Design review of a minibinder against a DUF4258 domain-containing protein

The target is a DUF4258 domain-containing protein, with this sequence: MNHTPIPPNLLNDAYNRIGGLPFKHRGIMINRELIKATMEILNAESNKSLPQNHRNVVWENTPDGLDKRIKESLNTDQRRANIISDVLEEAGIVEIIQVINPKTGRTVKGTKLLQEWTW

The starting minibinder is: QSMEKRRQFIINAIYDALNGEEPVVPNTVEGRLFFELYEELKGTGLSDKQIMDRIDKELDAYEAAQQ

Predicted structure:
């Protein structure tokens, strides 16, 4: 697991690529803290990706994924993974991928940090 | 419930539907209205982003009309 903090110059490049921070999108505040947390969470994975898994019923049964990790990192109960992923995709920082749930065989959305944005 | 929270329930239902998951459509007039709008928009060739942008715009107008 790569816990190295995002290099400041790379983080600033991401902020500038997105532009206009902070702003609301789909009712969610898109700010520097959310961007940093999302990129660091994804980069920590060996494959630089996580399923979004923003749908949950109770905390005890919430599946691991980008949404759970963002909630834990920012101490919030609000869905953000799908929305921040769309913002980062528009900016060219991530790609939206298809992940197969091994228990059900169903395709679910995942988010992958693009190679040029990894460290 | 606040209008902001009711809006989030509608947005979440539409996102779930776009992702191929069973949506939980709010059992309200606005829930049915906006999910039906989503279904109409899906048939028009708009991208997911265009659909969501249009839903946001129409929700803004709906909320303004409730004042």
């Amino acid at each position: 697991m790569n816990h190295t903090p995002i290099p400041p110059n790379l983080l600033n490049d991401a902020y500038n690529r997105i532009g206009g921070l902070p702003f609301k999108h789909r009712g969610i505040m898109i700010n520097r803290e959310l961007i940093k947390a999302t990129m660091e969470i994804l980069n920590a994975e060996s494959n630089k990706s996580l399923p979004q898994n923003h749908r949950n019923v109770v905390w005890e049964n919430t599946p691991d994924g980008l949404d759970k990790r963002i909630k834990e990192s920012l101490n919030t109960d609000q869905r953000r993974a799908n929305i921040i992923s769309d913002v980062l995709e528009e900016a060219g920082i991530v790609e939206i991928i298809q992940v197969i749930n091994p228990k059900t065989g169903r395709t679910v959305k995942g988010t992958k940090l693009l190679q040029e944005w990894t460290w | 419930q606040s209008m902001e929270k009711r809006r989030q329930f509608i947005i979440n239902a539409i996102y779930d539907a776009l992702n191929g998951e069973e949506p939980v459509v709010p059992n309200t007039v606005e829930g049915r209205l906006f999910f039906e709008l989503y279904e109409e928009l899906k048939g028009t060739g708009l991208s997911d982003k265009q659909i969501m942008d249009r839903i946001d715009k129409e929700l803004d107008a709906y909320e303004a009309a409730q004042q």

Every complex described here is a computed model, and every outcome is a prediction drawn from those models, not a measurement.

Y15F+D56Q comes out behind the starting design in the prediction. It removes a hydroxyl from the binder's first helix and a negative charge from its third. Neither the start nor this mutant has a reliable modeled position on the target, so contacts cannot explain the difference.

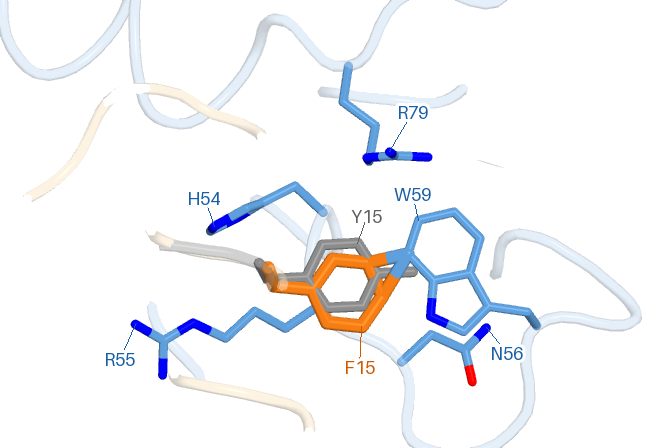
Y15F near target H54, R55, N56 and R79, with the old binder overlaid on the new pose; in the close-ups the old side chain is gray, the new one orange and target residues blue. Here and below, any dashes link polar atoms that lie close in one sampled model; a bond that most other predictions lack is treated as absent in the text.

E22M+D56N is disfavored by the calculation. Both replacements remove an acid, from a loop and from the third helix, and the binder's placement remains uncertain.

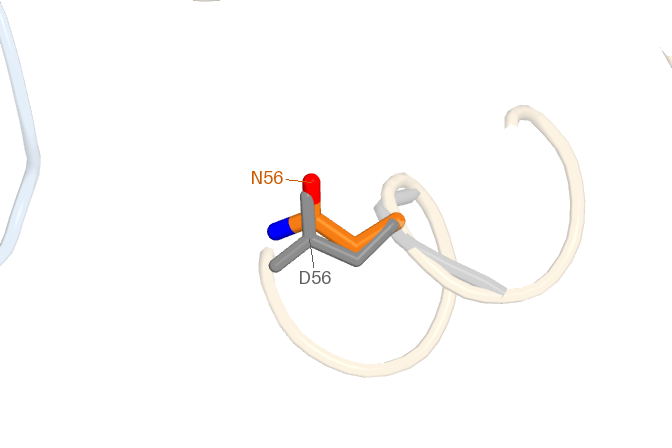
D56N, with the old binder overlaid on the new pose and no target residue close enough to draw.

E21M+M52I is computed to be unfavorable. A loop glutamate becomes hydrophobic, and a flexible methionine in the third helix becomes a branched isoleucine. Again there is no dependable complex to interpret.

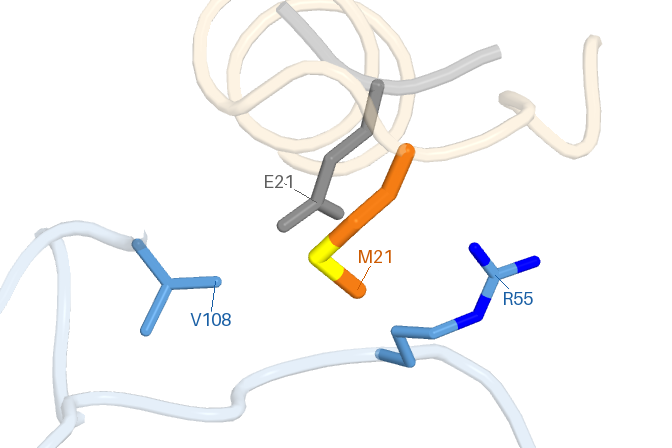
E21M near target R55 and V108.

D16Q+K49Y is predicted to be damaging. It neutralizes an acid in the first helix and puts an aromatic ring in place of a lysine in the third, without giving the binder a defined site.

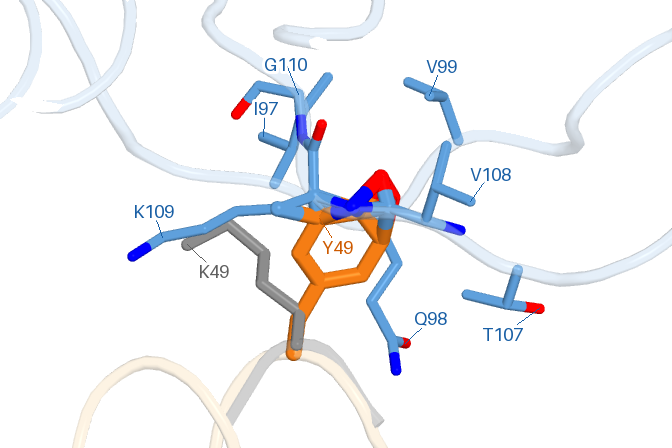
K49Y near target I97, V99, T107 and K109, with the old binder overlaid on the new pose.

The calculation disfavors D16N+D53S. Neutral polar groups replace aspartates in the first and third helices, and the docking stays unresolved.

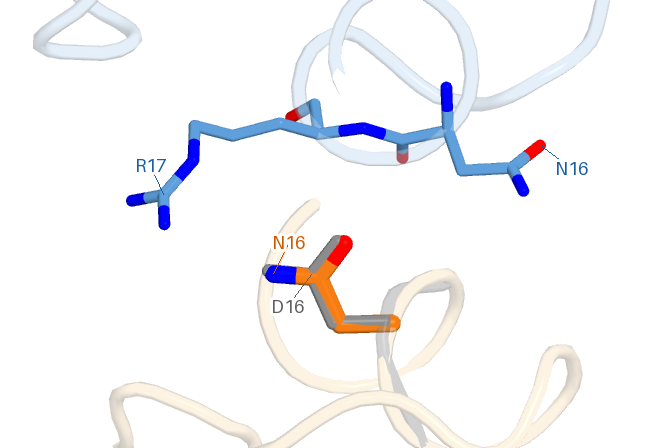
D16N near target N16 and R17, with the old binder overlaid on the new pose.

Y15F+D56Y also falls behind the start in the prediction, with no trustworthy pose. Y15F has now fared poorly alongside both a polar and an aromatic residue at binder position 56, but each pairing also removes the aspartate, so the cause is open.

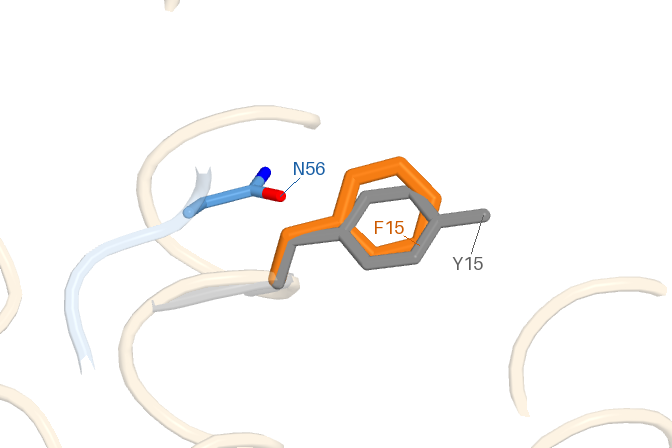
Y15F near target N56, with the old binder overlaid on the new pose.

E22D+K49Q is computed to be favorable and becomes the best design so far. The binder now takes a well-defined position. Its Q49, in the third helix, hydrogen bonds to target R26 through both side chain and backbone, bonds to target E89 and the backbone of D86, and rests against D86. A neutral amide can donate and accept hydrogen bonds, which may suit this mixed-charge patch better than a lysine that R26 would repel. The binder's D22, in a loop, makes no lasting contact. That makes K49Q the more obvious explanation, although neither replacement is tested alone.

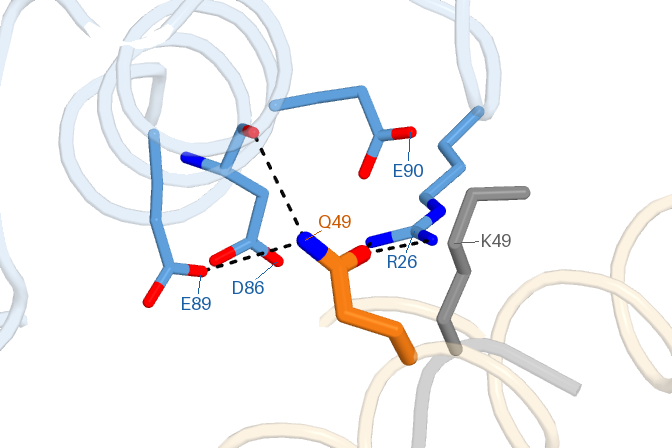
K49Q beside target R26, D86, E89 and E90.

Q8E+D16F comes out far behind that design in the prediction. Both positions lie in the binder's first helix, where Q8 hydrogen bonds to the backbone of target R26 and lies against G27, and D16 forms a salt bridge with target R79. The mutant has no reliable pose. Disturbing both attachment points together may be too much here, but the result says little about either replacement separately.

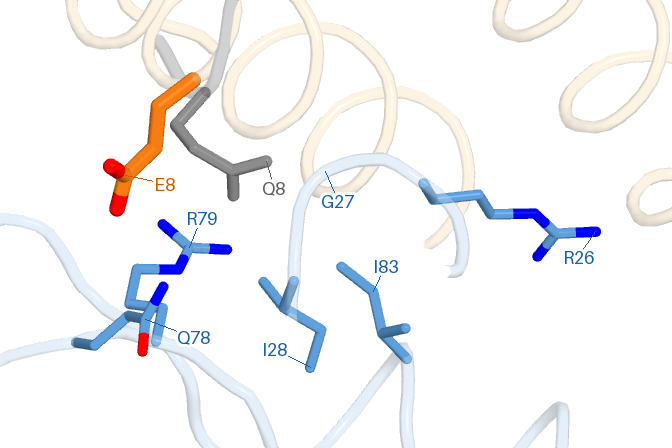
Q8E near target R26, G27, I28 and R79, with the mutant overlaid on the earlier design's pose.

Q8G+Q49K is computed to be unfavorable, and the binder's placement becomes uncertain again. Glycine removes the side chain that reaches the target's R26 and G27 loop, and it tends to destabilize helices. Lysine takes away the amide that bonds to target R26, D86 and E89. Either could account for the loss.

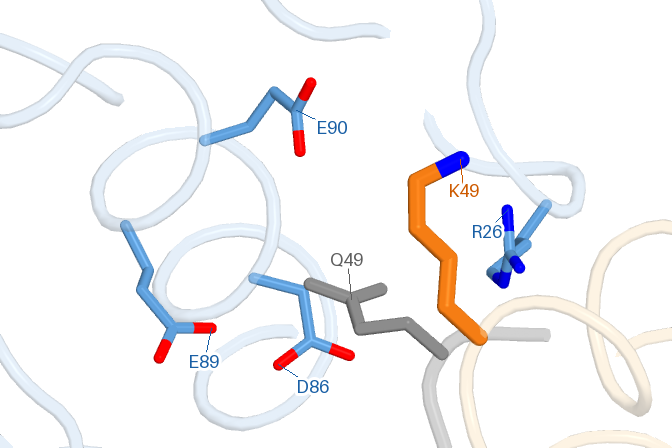
Q49K beside target R26, D86, E89 and E90.

D16F+N19S is strongly disfavored by the calculation. It removes the binder's charge partner for target R79 and shortens N19, which sits further along the first helix against target K109. With no credible complex for the mutant, the two effects cannot be separated.

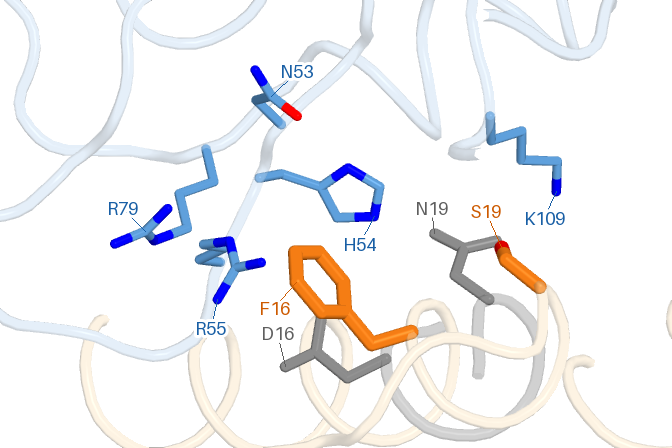
D16F and N19S near target N53, H54, R55, R79 and K109.

M52E+D53N is predicted to be highly damaging, and the defined pose disappears. Both third-helix residues engage target R26, M52 by lying against it and D53 through a salt bridge. Shifting the acid by one position does not compensate, which suggests that this arginine needs nonpolar support, a precisely placed charge, or both.

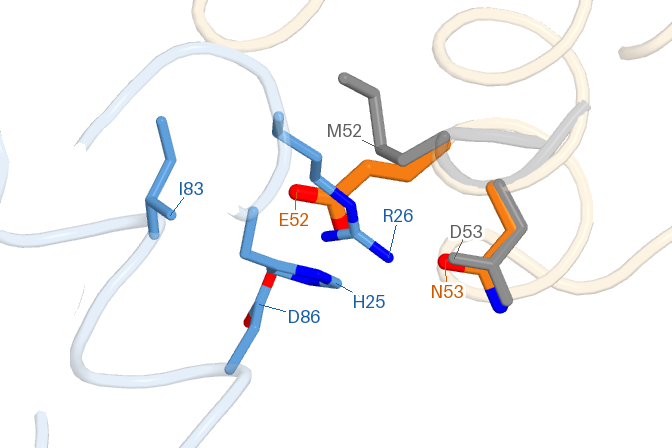
M52E and D53N near target H25, R26, I83 and D86, with the mutant overlaid on the earlier design's pose.

D16E+N19T lands far behind in the prediction and leaves the docking uncertain. Glutamate keeps the charge that pairs with target R79 but extends its reach, while threonine puts a branched side chain, less suited to helices, next to target K109. The contacts do not reveal why such modest changes cost so much.

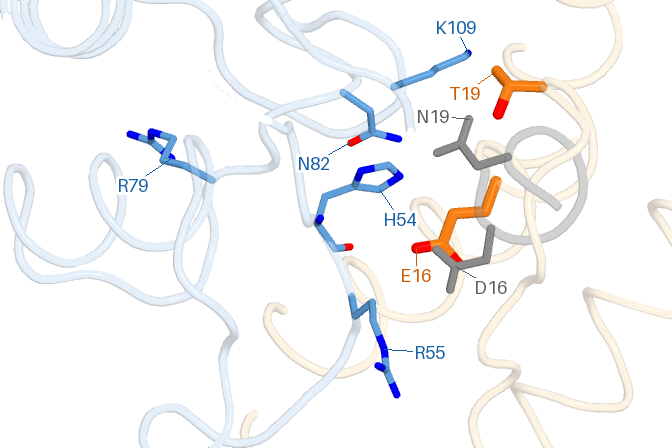
D16E and N19T near target H54, R55, R79, N82 and K109.

G20V+D56R is computed to be very unfavorable, with no dependable pose. The binder's G20 lies in a loop and hydrogen bonds through its backbone to target R106, in a geometry that valine may be unable to adopt. Its D56 touches target R26 and bonds to that residue's backbone, so arginine would set two positive charges together. Both explanations are plausible, and neither is isolated.

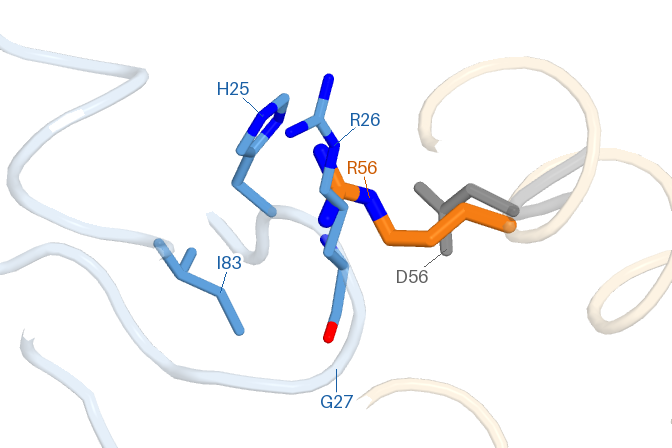
D56R near target H25, R26, G27 and I83, with the mutant overlaid on the earlier design's pose.

Q8E+N19S is strongly favored by the calculation and is carried forward with E22D+K49Q. Binder position 8 gives up its contacts with target R26 and G27 and, now negatively charged, forms a salt bridge with R80. S19 still lies against target K109 and adds a hydrogen bond between the two backbones, perhaps because the smaller side chain allows a closer approach. Elsewhere, binder R7 bonds to the backbone of target R26, binder Y15 settles against D86, and binder D22 takes over the salt bridge to R106 from E21. The gain belongs to the pair. Each replacement fared badly alongside D16F, so those earlier results were poor guides to their value together.

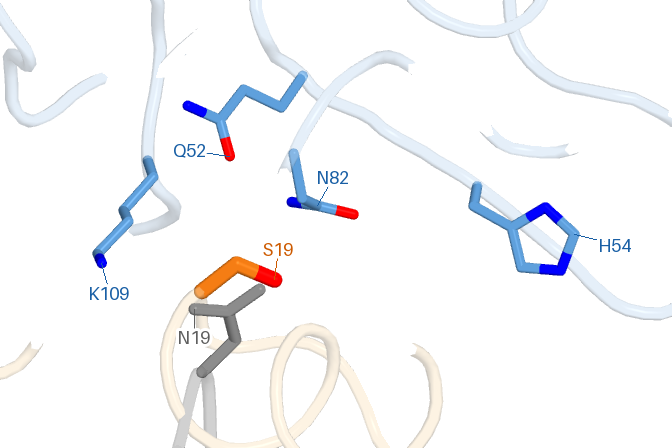
N19S near target Q52, H54, N82 and K109.

D16F+V24Y comes out far behind the updated design in the prediction. It removes the salt bridge from binder D16 to target R79 and enlarges a loop valine that touches target N56. The model no longer places the binder reliably, and either replacement could be responsible.

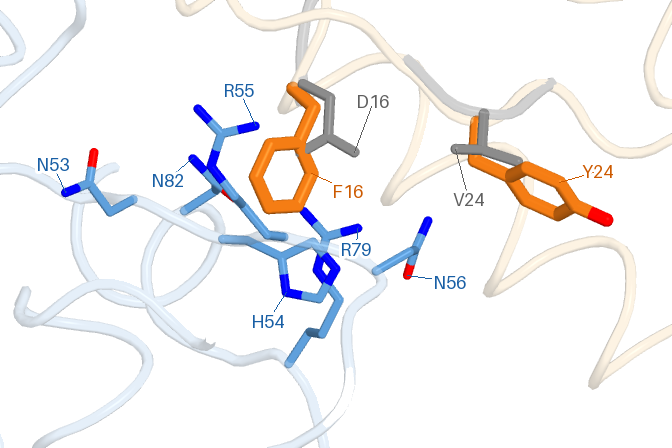
D16F and V24Y near target N53, R55, N56 and R79, with the mutant overlaid on the earlier design's pose.

F9Q+D16F is predicted to be advantageous, and both replacements join the best design so far. Binder position 9, in the first helix, has no persistent target contact as either residue. F16 trades the salt bridge for packing against target N53 and R79, and an aromatic ring is a reasonable partner for amide and guanidinium groups. Binder E8 and I11 now also pack against target I28, and binder N12 bonds to the backbone of R79. The salt bridge is therefore dispensable in this setting. Since D16F lost in its other pairings, its acceptance may depend on E8 and S19 being present together, on F9Q, or on keeping V24.

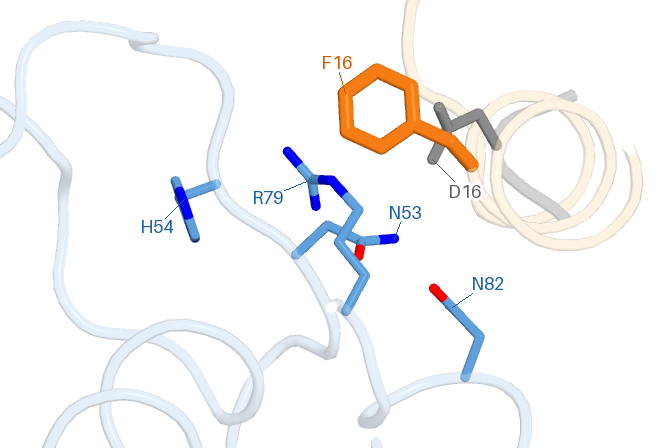
D16F beside target N53, H54, R79 and N82.

V24Y+G43K is computed to be highly damaging, and the pose becomes unreliable. In the best design so far, neither the binder's loop residue V24 nor G43 in its second helix keeps a contact with the target. Lost contacts thus cannot explain the result, and an effect on the binder's own shape is possible.

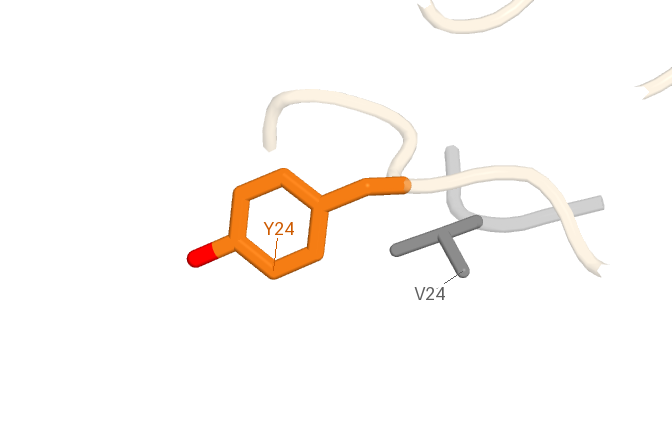
V24Y, with the mutant overlaid on the earlier design's pose and no target residue close enough to draw.

N27D+G43K is predicted to be tolerated, with essentially no change, and is not carried forward. Binder positions 27, in a loop, and 43 make no sustained target contact before or after, although the backbone of binder D22 gains a hydrogen bond to target R55. Because G43K is accepted here, V24Y is the likelier cause of the preceding loss, in keeping with its poor showing alongside D16F.

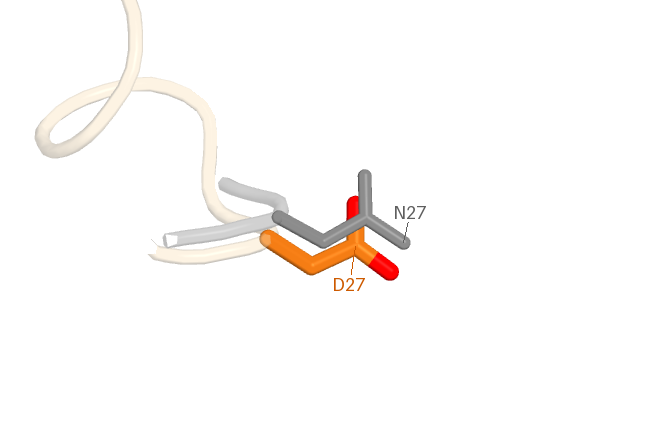
N27D, with no target residue close enough to draw.

The best design overall carries Q8E+F9Q+D16F+N19S+E22D+K49Q. It comes out far ahead of the start in the prediction and has a confidently modeled interface. Its sequence is: QSMEKRREQIINAIYFALSGEDPVVPNTVEGRLFFELYEELKGTGLSDQQIMDRIDKELDAYEAAQQ

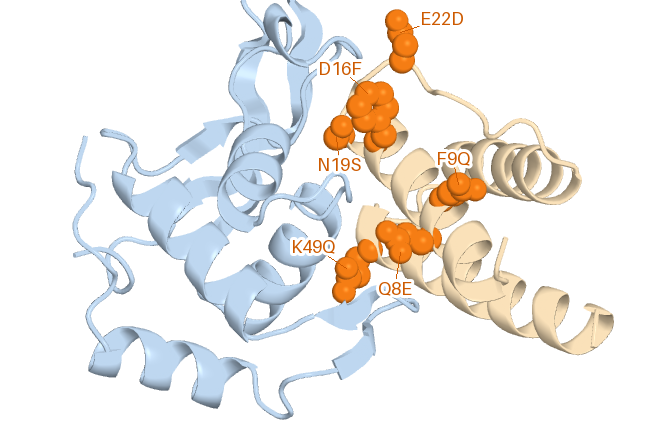
The final complex, with the target in pale blue, the binder in pale orange and side chains that differ from the start as orange spheres.

The predictions favor a binder that meets this target's basic residues with well-placed acids. Binder E4 pairs with target K24, E8 with R80, D22 with R106, D48 with K109 and D53 with R26. Target R26 is a particular focus, since binder M52 and D56 also pack against it, Y15 hydrogen bonds to it and R7 bonds to its backbone. Several of these roles rest on the model alone, as E4, R7 and D48 are never varied.

The first helix supplies the rest of the fit. Binder position 15 appears suited to an aromatic ring with a hydroxyl, packing on target N82, I83 and D86 while bonding to R26 and D86. I11 offers a hydrophobic surface to target I28, and N12 an amide to the backbone of R79. A small polar residue at binder position 19 accompanies bonds to target N53 and the backbone of K109. Phenylalanine at position 16 covers target N53 and R79, but is favored only in the company of E8, Q9 and S19. Glutamine at position 49 is present when a defined pose first appears, yet is not among the final contacts, so its lasting role is uncertain.

The calculations argue against tyrosine at binder position 24 and, less specifically, against G20V+D56R, M52E+D53N, D16E+N19T and Q8G+Q49K. They favor preserving the acidic and nonpolar surroundings of target R26. Because every mutant changes two residues, and the same replacement can fare very differently with another partner, these preferences are best read as predictions about combinations.